Mutational analysis of a nanobody designed against a Methanohalophilus DUF2283 protein

The target is a DUF2283 domain-containing protein from Methanohalophilus.

Target sequence: MPQKVININSKSDYWDYDSLNDSFFVFSKGVQYKSSIEIDGVLLDVGMDNSIVGIEILDAAKRFGISKYDMKNLKQIKADIKVSEESINIKLLLEVSKRNHELPLKLSITGANEMKLPSTSSGTMAVAA

Starting nanobody, numbered sequentially along the chain: QWQLVESGGGLVQAGGSLRLSCTASGFSISNTRNGWYRQTAGNEREWVAFIYFGGATTYADSVKGRFTISRDNAKNTVYLQMNSLKPEDTAVYYCAARGFHSLTYSWGQGTPVTVSS

Computed backbone of the complex, before any changes:
């Protein structure tokens, strides 16, 4: 069940929700930003060392079918990025609090590895609120 | 100091076009997210268009197909091309920028646009 899939590291990453433009951003610090890859309305931000330093979800509340208010009530984020020779797979789990219940929001997208990122670019991002 | 200066606003007839510019100083826009917002008196600031790291763009439904946001990194400038203007596009237009690690926007002082019928 979804609870066992969530492995949140409470101190390593940051998040922000911009309710004016409905964009959701999770990111890490310490590696300089280099470039971005867009896959189906999700941006993967790549650092100078080819690590993934950020994930942006465009039109996030609209995409998940929830209110912008609920998007601000984040409890946990886990992102799992798998890079293979031909493809990049992103699995994202957000848990938001709604009326004393946690609501899981899931996203799974796959795109071509057009920039030829190495498999070592695979990784995870996690935040606990 | 991060500074943003908008220009290109003015009076235009409905159906016309206008191009707004936003020139940055003190930082490079190539490493920022940039957007255009607008505001009428007595109302909250409304998002119009945004350009993200790497050049992906998003637009409010009310302007989609009529407005285009772009960047010119060599001139350190963000543009908003506004076509097929309507009286409801009348507002003060503000440029905004946000760095990759920043949680806050820097704002320009705004440029007024008036669309007459």
């Amino acid at each position: 069940m979804p609870q066992k899939v969530i492995n949140i590291n409470s101190k390593s990453d940051y998040w922000d929700y911009d309710s004016l433009n409905d964009s959701f951003f999770v990111f890490s610090k310490g590696v300089q930003y280099k470039s971005s890859i867009e896959i189906d309305g999700v941006l993967l931000d790549v650092g100078m060392d080819n690590s993934i330093v950020g994930i942006e979800i465009l039109d996030a509340a609209k995409r998940f079918g929830i209110s912008k208010y609920d998007m601000k009530n984040l409890k946990q984020i886990k992102a799992d990025i798998k890079v293979s020779e031909e493809s990049i797979n992103i699995k994202l789990l957000l848990e938001v609090s709604k009326r004393n219940h946690e609501l899981p929001l899931k996203l799974s997208i796959t795109g071509a590895n057009e920039m030829k990122l190495p498999s070592t670019s695979s990784g995870t991002m996690a935040v606990a609120a | 100091q991060w500074q943003l200066v908008e220009s290109g606003g003015g009076l235009v007839q409905a159906g016309g076009s206008l191009r707004l510019s936003c020139t940055a100083s003190g930082f490079s826009i190539s490493n920022t997210r940039n957007g255009w917002y607008r505001q009428t008196a007595g109302n909250e600031r409304e998002w119009v268009a945004f350009i993200y790291f790497g050049g992906a763009t998003t637009y409010a439904d009310s302007v989609k197909g009529r407005f285009t946001i772009s960047r010119d990194n060599a001139k350190n400038t963000v543009y908003l091309q506004m076509n097929s203007l309507k009286p409801e596009d009348t507002a003060v237009y503000y440029c905004a920028a946000r760095g990759f690690h920043s949680l806050t926007y820097s704002w320009g002082q705004g440029t007024p646009v008036t669309v007459s019928s």

Every structure and outcome described here is computed, and none comes from an experiment.

Step 1 introduces G54K+F100I. In the binder, Gly54 of CDR2 grazes target Tyr33 and Ser36, while Phe100 of CDR3 rests against target Phe25, Phe27, Tyr33, Asp45 and Val53. The pair is predicted to be severely damaging. No reliable complex emerges, possibly because isoleucine cannot replace a flat ring on this largely aromatic patch, although the lysine may also contribute.

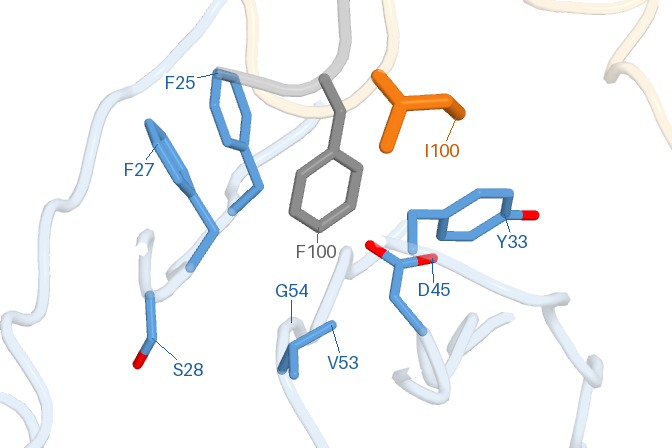
F100I is shown with the old side chain in gray, the new one in orange and target residues, including Phe25, Phe27 and Tyr33, in blue. Each close-up shows one of several predicted models, with close polar atoms joined by dashes; the description keeps to bonds found in a majority of the models.

Step 2 applies Y52Q+F53E to CDR2 of the starting design. Tyr52 covers target Ser23, Leu43 and Leu58, and Phe53 meets target Phe25, Tyr33 and Glu56. The variant ranks far worse and cannot be placed with confidence. Removing both rings probably sacrifices nonpolar contact while bringing a negative charge near target Glu56.

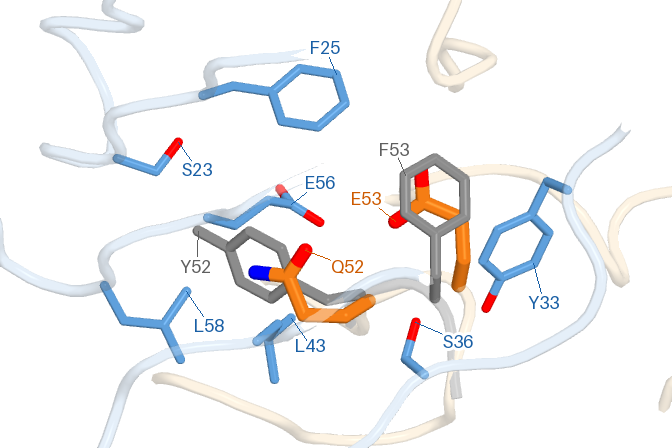
Y52Q+F53E is superposed on the earlier pose, near target Phe25, Leu43, Glu56 and Leu58.

Step 3, F53I+Y105N, replaces the same Phe53 ring along with CDR3 Tyr105, which hydrogen-bonds to target Asp18. Predicted affinity falls sharply, and the binding mode is uncertain. Asparagine may be too short to reach the aspartate, and hydrophobicity alone may not suffice at binder position 53.

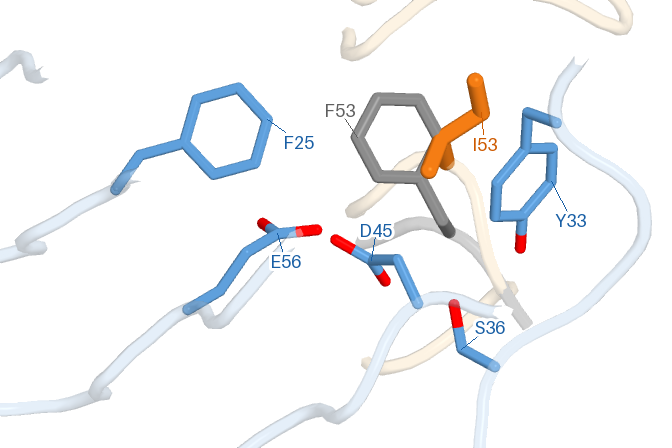
F53I is shown beside target Phe25, Tyr33 and Glu56.

Step 4 tests R98E+H101S in CDR3, where Arg98 forms a salt bridge with target Asp16 and His101 lies against target Lys29. This design is expected to be a much weaker binder. It has no dependable pose, but repulsion between the new glutamate and target Asp16 is a plausible contributor.

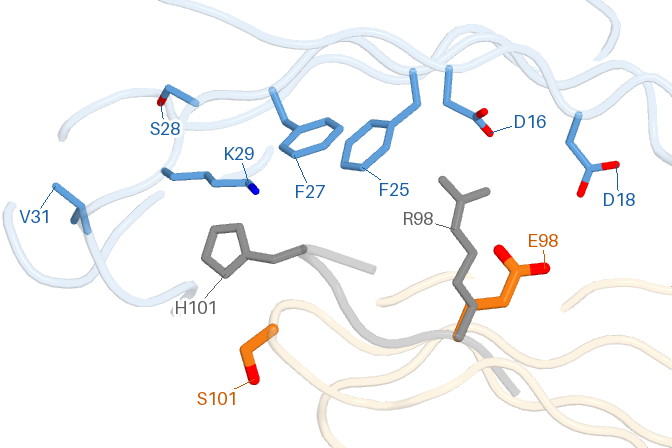
R98E+H101S is overlaid on the earlier pose, with target Asp16, Asp18 and Lys29.

In step 5, Y52F+F100L alters the binder tyrosine beside target Ser23, Leu43 and Leu58 and the phenylalanine on the aromatic patch. The mutations are expected to reduce affinity greatly, and the interface is unresolved. Both new residues are hydrophobic, which suggests that the hydroxyl at 52, the ring at 100 or both supply something more specific.

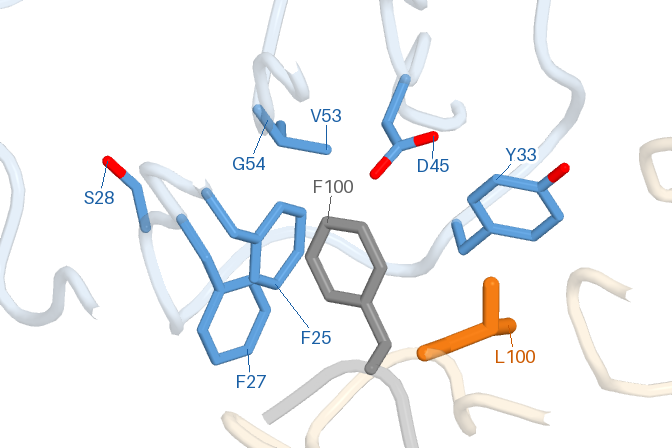
F100L is shown among target Phe25, Phe27, Tyr33, Asp45 and Val53.

Step 6 makes G54L+F100Y, at the binder glycine near target Tyr33 and Ser36 and again at the ring on the aromatic patch. The design ranks worse. The binder shifts so that Leu54 occupies target Phe25, Tyr33, Asp45 and Val53, while Tyr100 moves to target Tyr14, Asp16 and Phe27 and hydrogen-bonds to the Trp15 backbone. Framework Trp47 leaves target Leu20 and Asn21. The leucine may compete for the patch, and new polar contacts to target Asp18 and Asn21 apparently do not compensate.

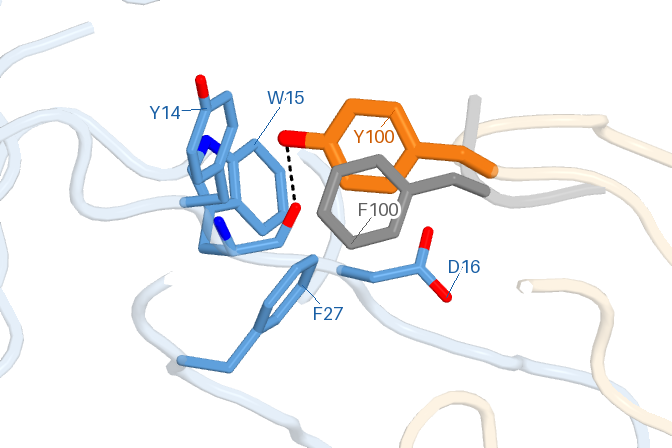
F100Y appears with target Tyr14, Trp15, Asp16 and Phe27, the old binder superposed on the new pose.

Step 7, R33G+R98S, replaces CDR1 Arg33 and CDR3 Arg98, which pair with target Glu56 and Asp16, respectively. Predicted affinity falls steeply, with no trustworthy complex. Neither new residue can form a salt bridge, so this acidic surface probably loses two anchoring partners.

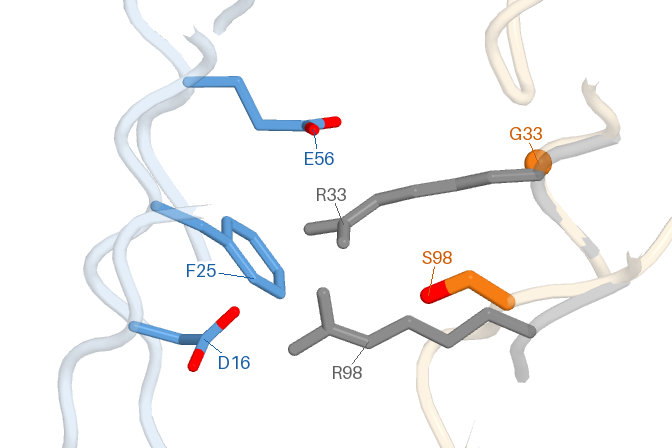
R33G+R98S is laid over the earlier pose, beside target Asp16, Phe25 and Glu56.

Step 8 combines R33L+H101G, changing the binder's partners for target Glu56 and Lys29. The combination is predicted to be highly damaging and leaves the binder's placement unclear. Leucine cannot complement the glutamate's charge, and glycine may additionally loosen CDR3.

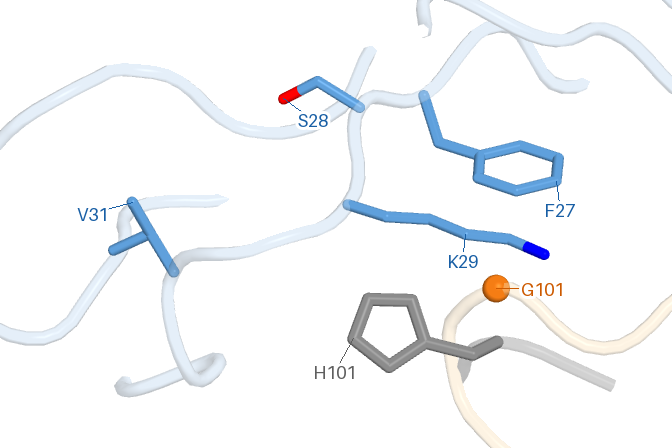
H101G is shown near target Phe27, Ser28, Lys29 and Val31.

In step 9, H101F+Y105Q exchanges the CDR3 residues that touch target Lys29 and Asp18. A weaker binder is expected. Loss of the tyrosine's hydrogen bond could be involved, but the modelled complex is too uncertain to explain the result.

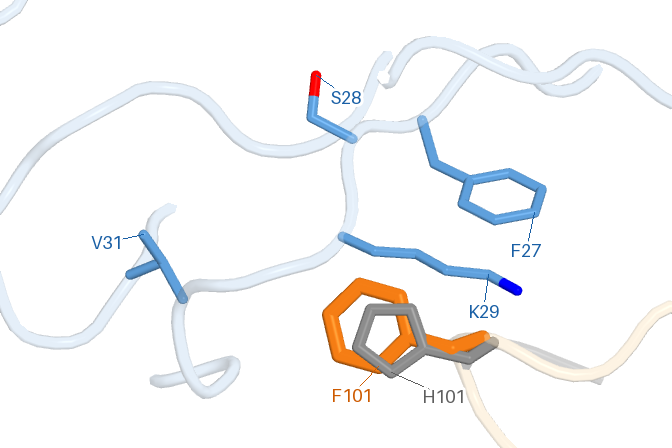
H101F is drawn alongside target Phe27, Ser28, Lys29 and Val31.

Step 10 introduces F100W+L103V in CDR3, where Phe100 covers the aromatic patch and Leu103 leans on target Phe27. The variant ranks worse. Trp100 keeps the same partners, Val103 adds target Asp16, and binder Arg98 and Trp107 reach target Asp18 and Leu20, respectively, while binder Tyr52 loses target Ser23. These contacts do not readily account for the decline.

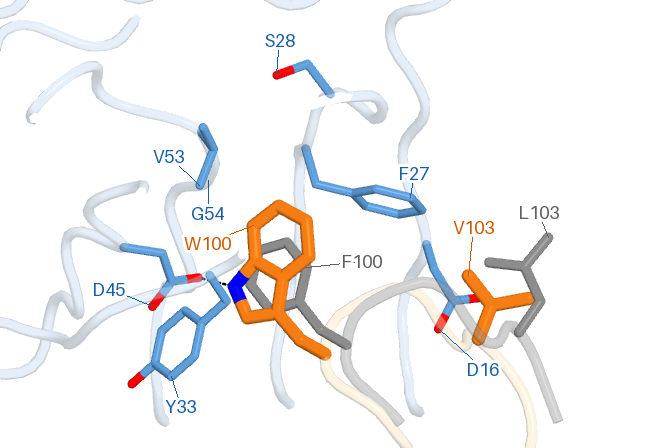
F100W+L103V is shown with target Asp16, Phe27, Tyr33 and Asp45.

Step 11 applies F53S+G54M to CDR2, where Phe53 contacts target Phe25, Tyr33 and Glu56 and Gly54 skims the surface. The pair is expected to reduce affinity substantially, and no credible pose results. Serine offers little packing surface, and methionine may crowd a position suited to glycine.

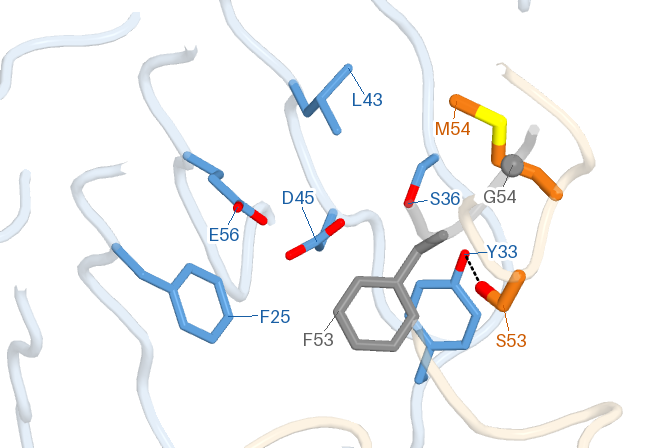
F53S+G54M is shown against target Phe25, Tyr33, Ser36 and Glu56.

Step 12 makes R33K+F100Y, still on the starting design. Binder Arg33 pairs with target Glu56, and Phe100 sits on the aromatic patch next to target Asp45. The change is predicted to be advantageous, and this design becomes the running best. Lys33 preserves the salt bridge. Tyr100 retains the ring's contacts and adds hydrogen bonds to target Asp45 and the backbone of target Val53 and Gly54. Its hydroxyl plausibly satisfies polar groups bordering the patch, although the effect of the lysine cannot be separated.

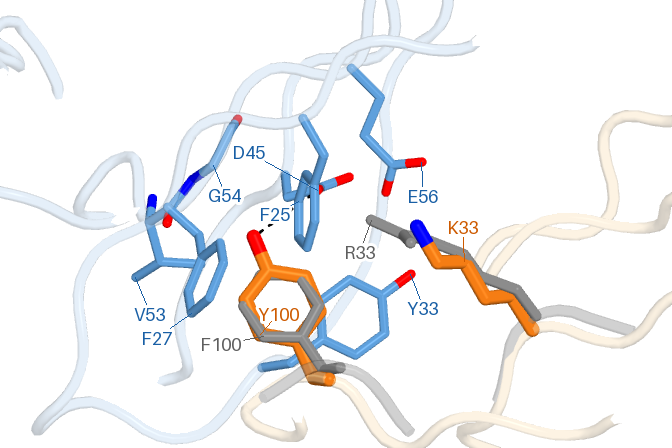
R33K+F100Y is shown with target Phe25, Asp45, Val53, Gly54 and Glu56.

Step 13 adds F53Y+Y100F to this running best, altering the CDR2 ring on target Phe25, Tyr33 and Glu56 and the CDR3 tyrosine bonded to target Asp45. Predicted affinity falls. Phe100 keeps the packing but lacks the hydrogen bonds, and Tyr53 touches only target Tyr33. Either loss could underlie the result.

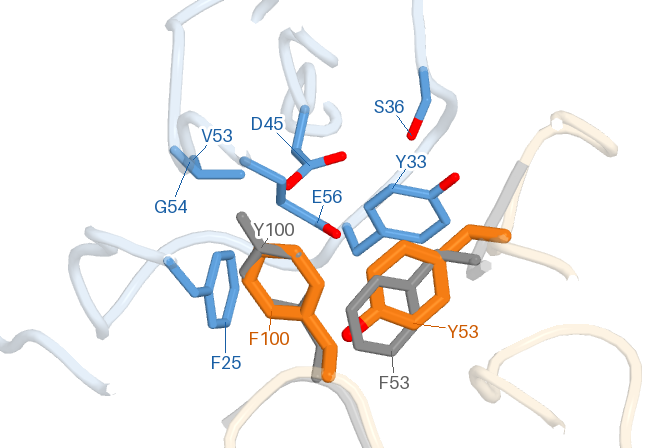
F53Y+Y100F is drawn beside target Phe25, Tyr33, Asp45 and Glu56.

Step 14 tests G54A+H101D. In the running best, the backbone of binder Gly54 hydrogen-bonds to target Tyr33, and His101 contacts target Lys29. The design ranks far worse. Ala54 touches target Ser36 in place of that bond, binder Phe53 loses target Phe25, and Asp101 stays against the lysine without forming a salt bridge. Even a methyl group may disturb CDR2, though an added acid could also be unfavorable against this acidic site.

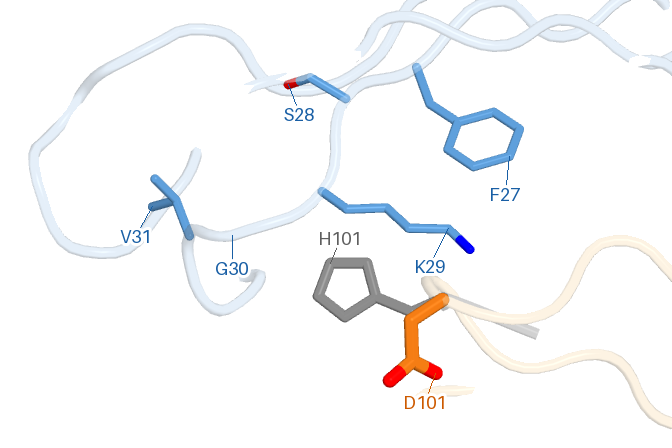
H101D is shown next to target Phe27, Ser28, Lys29, Gly30 and Val31.

In step 15, F53H+Y100F again changes the two binder rings that share target Phe25 and Tyr33. The result is expected to be a much weaker binder. His53 keeps target Tyr33 and hydrogen-bonds to Asp45 but gives up Phe25 and Glu56, while Phe100 lacks both the tyrosine's hydrogen bonds and its contact with target Phe27. Only position 53 distinguishes this variant from that of step 13, suggesting that the smaller, more polar histidine fits less well than tyrosine.

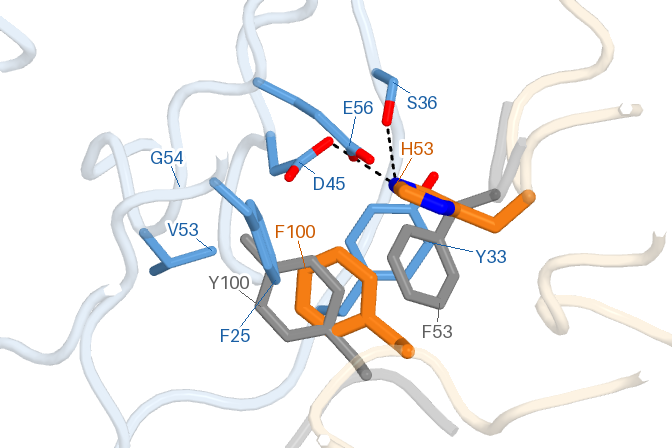
F53H+Y100F is shown among target Phe25, Tyr33, Asp45 and Glu56.

Step 16 introduces A56Y+R98Y. CDR2 Ala56 touches target Leu43, and CDR3 Arg98 forms its salt bridge with target Asp16. Predicted affinity rises markedly, and both mutations join the running best. In a shifted pose, Tyr56 spans target Glu38, Leu43 and Leu58, while Tyr98 hydrogen-bonds to target Asp16 and lies against Phe25. Binder Lys33 gains a salt bridge to target Asp18 and a hydrogen bond to Ser23. Binder Tyr52 trades target Ser23 for a hydrogen bond to Asn21, and framework Trp47 leaves target Leu20 and Asn21. The two rings probably bury more nonpolar surface while keeping a polar partner for Asp16, but neither can be credited alone.

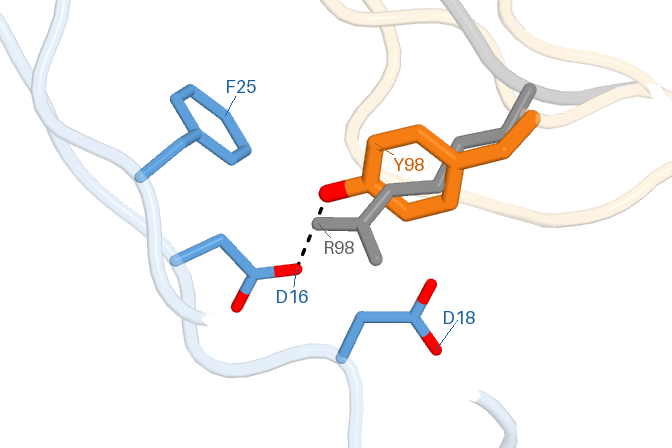
R98Y appears with target Asp16, Asp18 and Phe25, the old binder overlaid on the new pose.

Step 17 applies F53Y+Y98R. Binder Phe53 now rests only on target Tyr33, and Tyr98 engages target Asp16 and Phe25. The variant ranks worse. Arg98 restores the salt bridge, and both new residues contact target Phe25, but binder Lys33 loses target Asp18 and Ser23, and Tyr100 loses a hydrogen bond to target Glu56. Tyr98 may help sustain this polar network, although the mutation at 53 could equally disturb it.

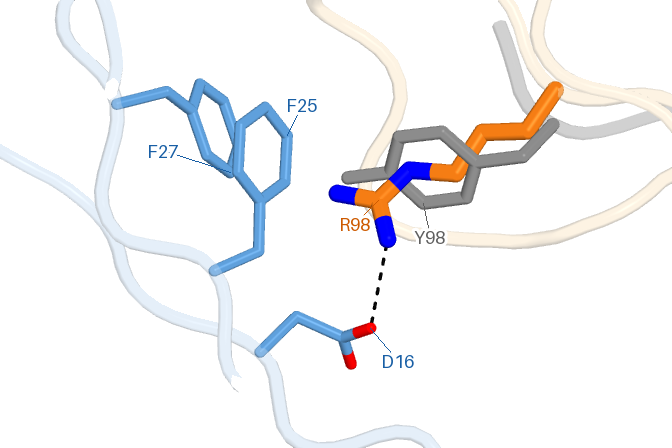
Y98R is shown with target Asp16, Phe25 and Phe27, the old binder superposed on the new pose.

Step 18 makes Y100T+Y105F in CDR3. Tyr100 lies against target Phe25 and Glu56, and Tyr105 against target Asp18 and Leu20, each hydrogen-bonding to its acidic partner. The mutations are predicted to be strongly damaging, and the complex cannot be modelled reliably. Threonine is probably too short to replace the ring, and phenylalanine has no hydroxyl to offer Asp18.

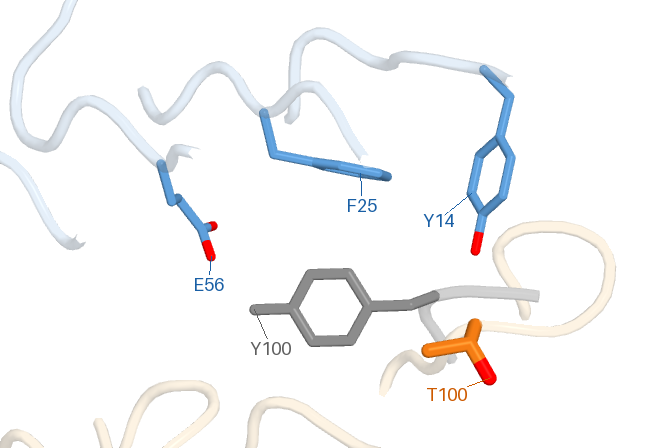
Y100T is superposed on the earlier pose, near target Tyr14, Phe25 and Glu56.

The best design overall is that of step 16, which carries R33K+A56Y+R98Y+F100Y. It ranks far better than the starting nanobody, and its interface is predicted with confidence.

Final sequence: QWQLVESGGGLVQAGGSLRLSCTASGFSISNTKNGWYRQTAGNEREWVAFIYFGGYTTYADSVKGRFTISRDNAKNTVYLQMNSLKPEDTAVYYCAAYGYHSLTYSWGQGTPVTVSS

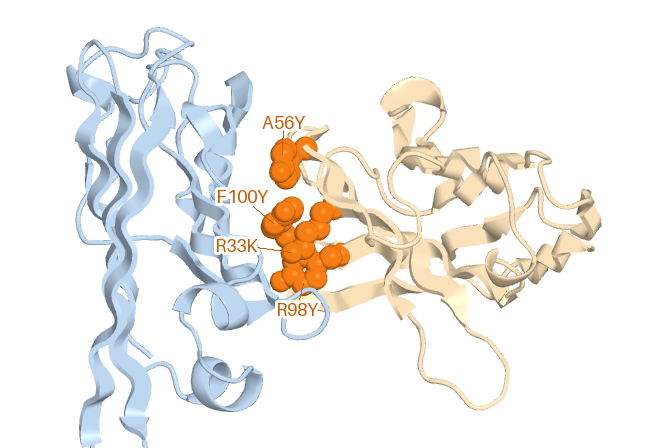
The whole final complex is shown with the target in pale blue, the binder in pale orange and the side chains that differ from the start as orange spheres.

Against this target, the predictions favor side chains that cover nonpolar strand surface while donating hydrogen bonds to neighboring acids. Tyrosines at binder positions 98, 100 and 105 bond to target Asp16, Glu56 and Asp18, respectively, and also contact Phe25 or Leu20. A positive residue is favored at binder position 33, where lysine bridges target Asp18 and Glu56. In CDR2, tyrosines at 52 and 56 cover target Leu43 and Leu58, and phenylalanine at 53 meets target Tyr33. Binder Leu103 adds contact with target Asp16 and Phe25, while binder Tyr37, Phe50 and Trp107 line the target's Leu20–Asn21 loop.

The predictions disfavor replacing the rings at binder positions 52, 53, 100 and 105 with nonaromatic residues, adding a side chain at 54, removing the charge at 33 or placing acids at 53, 98 or 101. No design that replaces binder His101 ranks better either. Because every step pairs two mutations, these preferences are inferences that depend on context: Tyr100 appears in a worse-ranked design with Leu54 and in a better-ranked one with Lys33.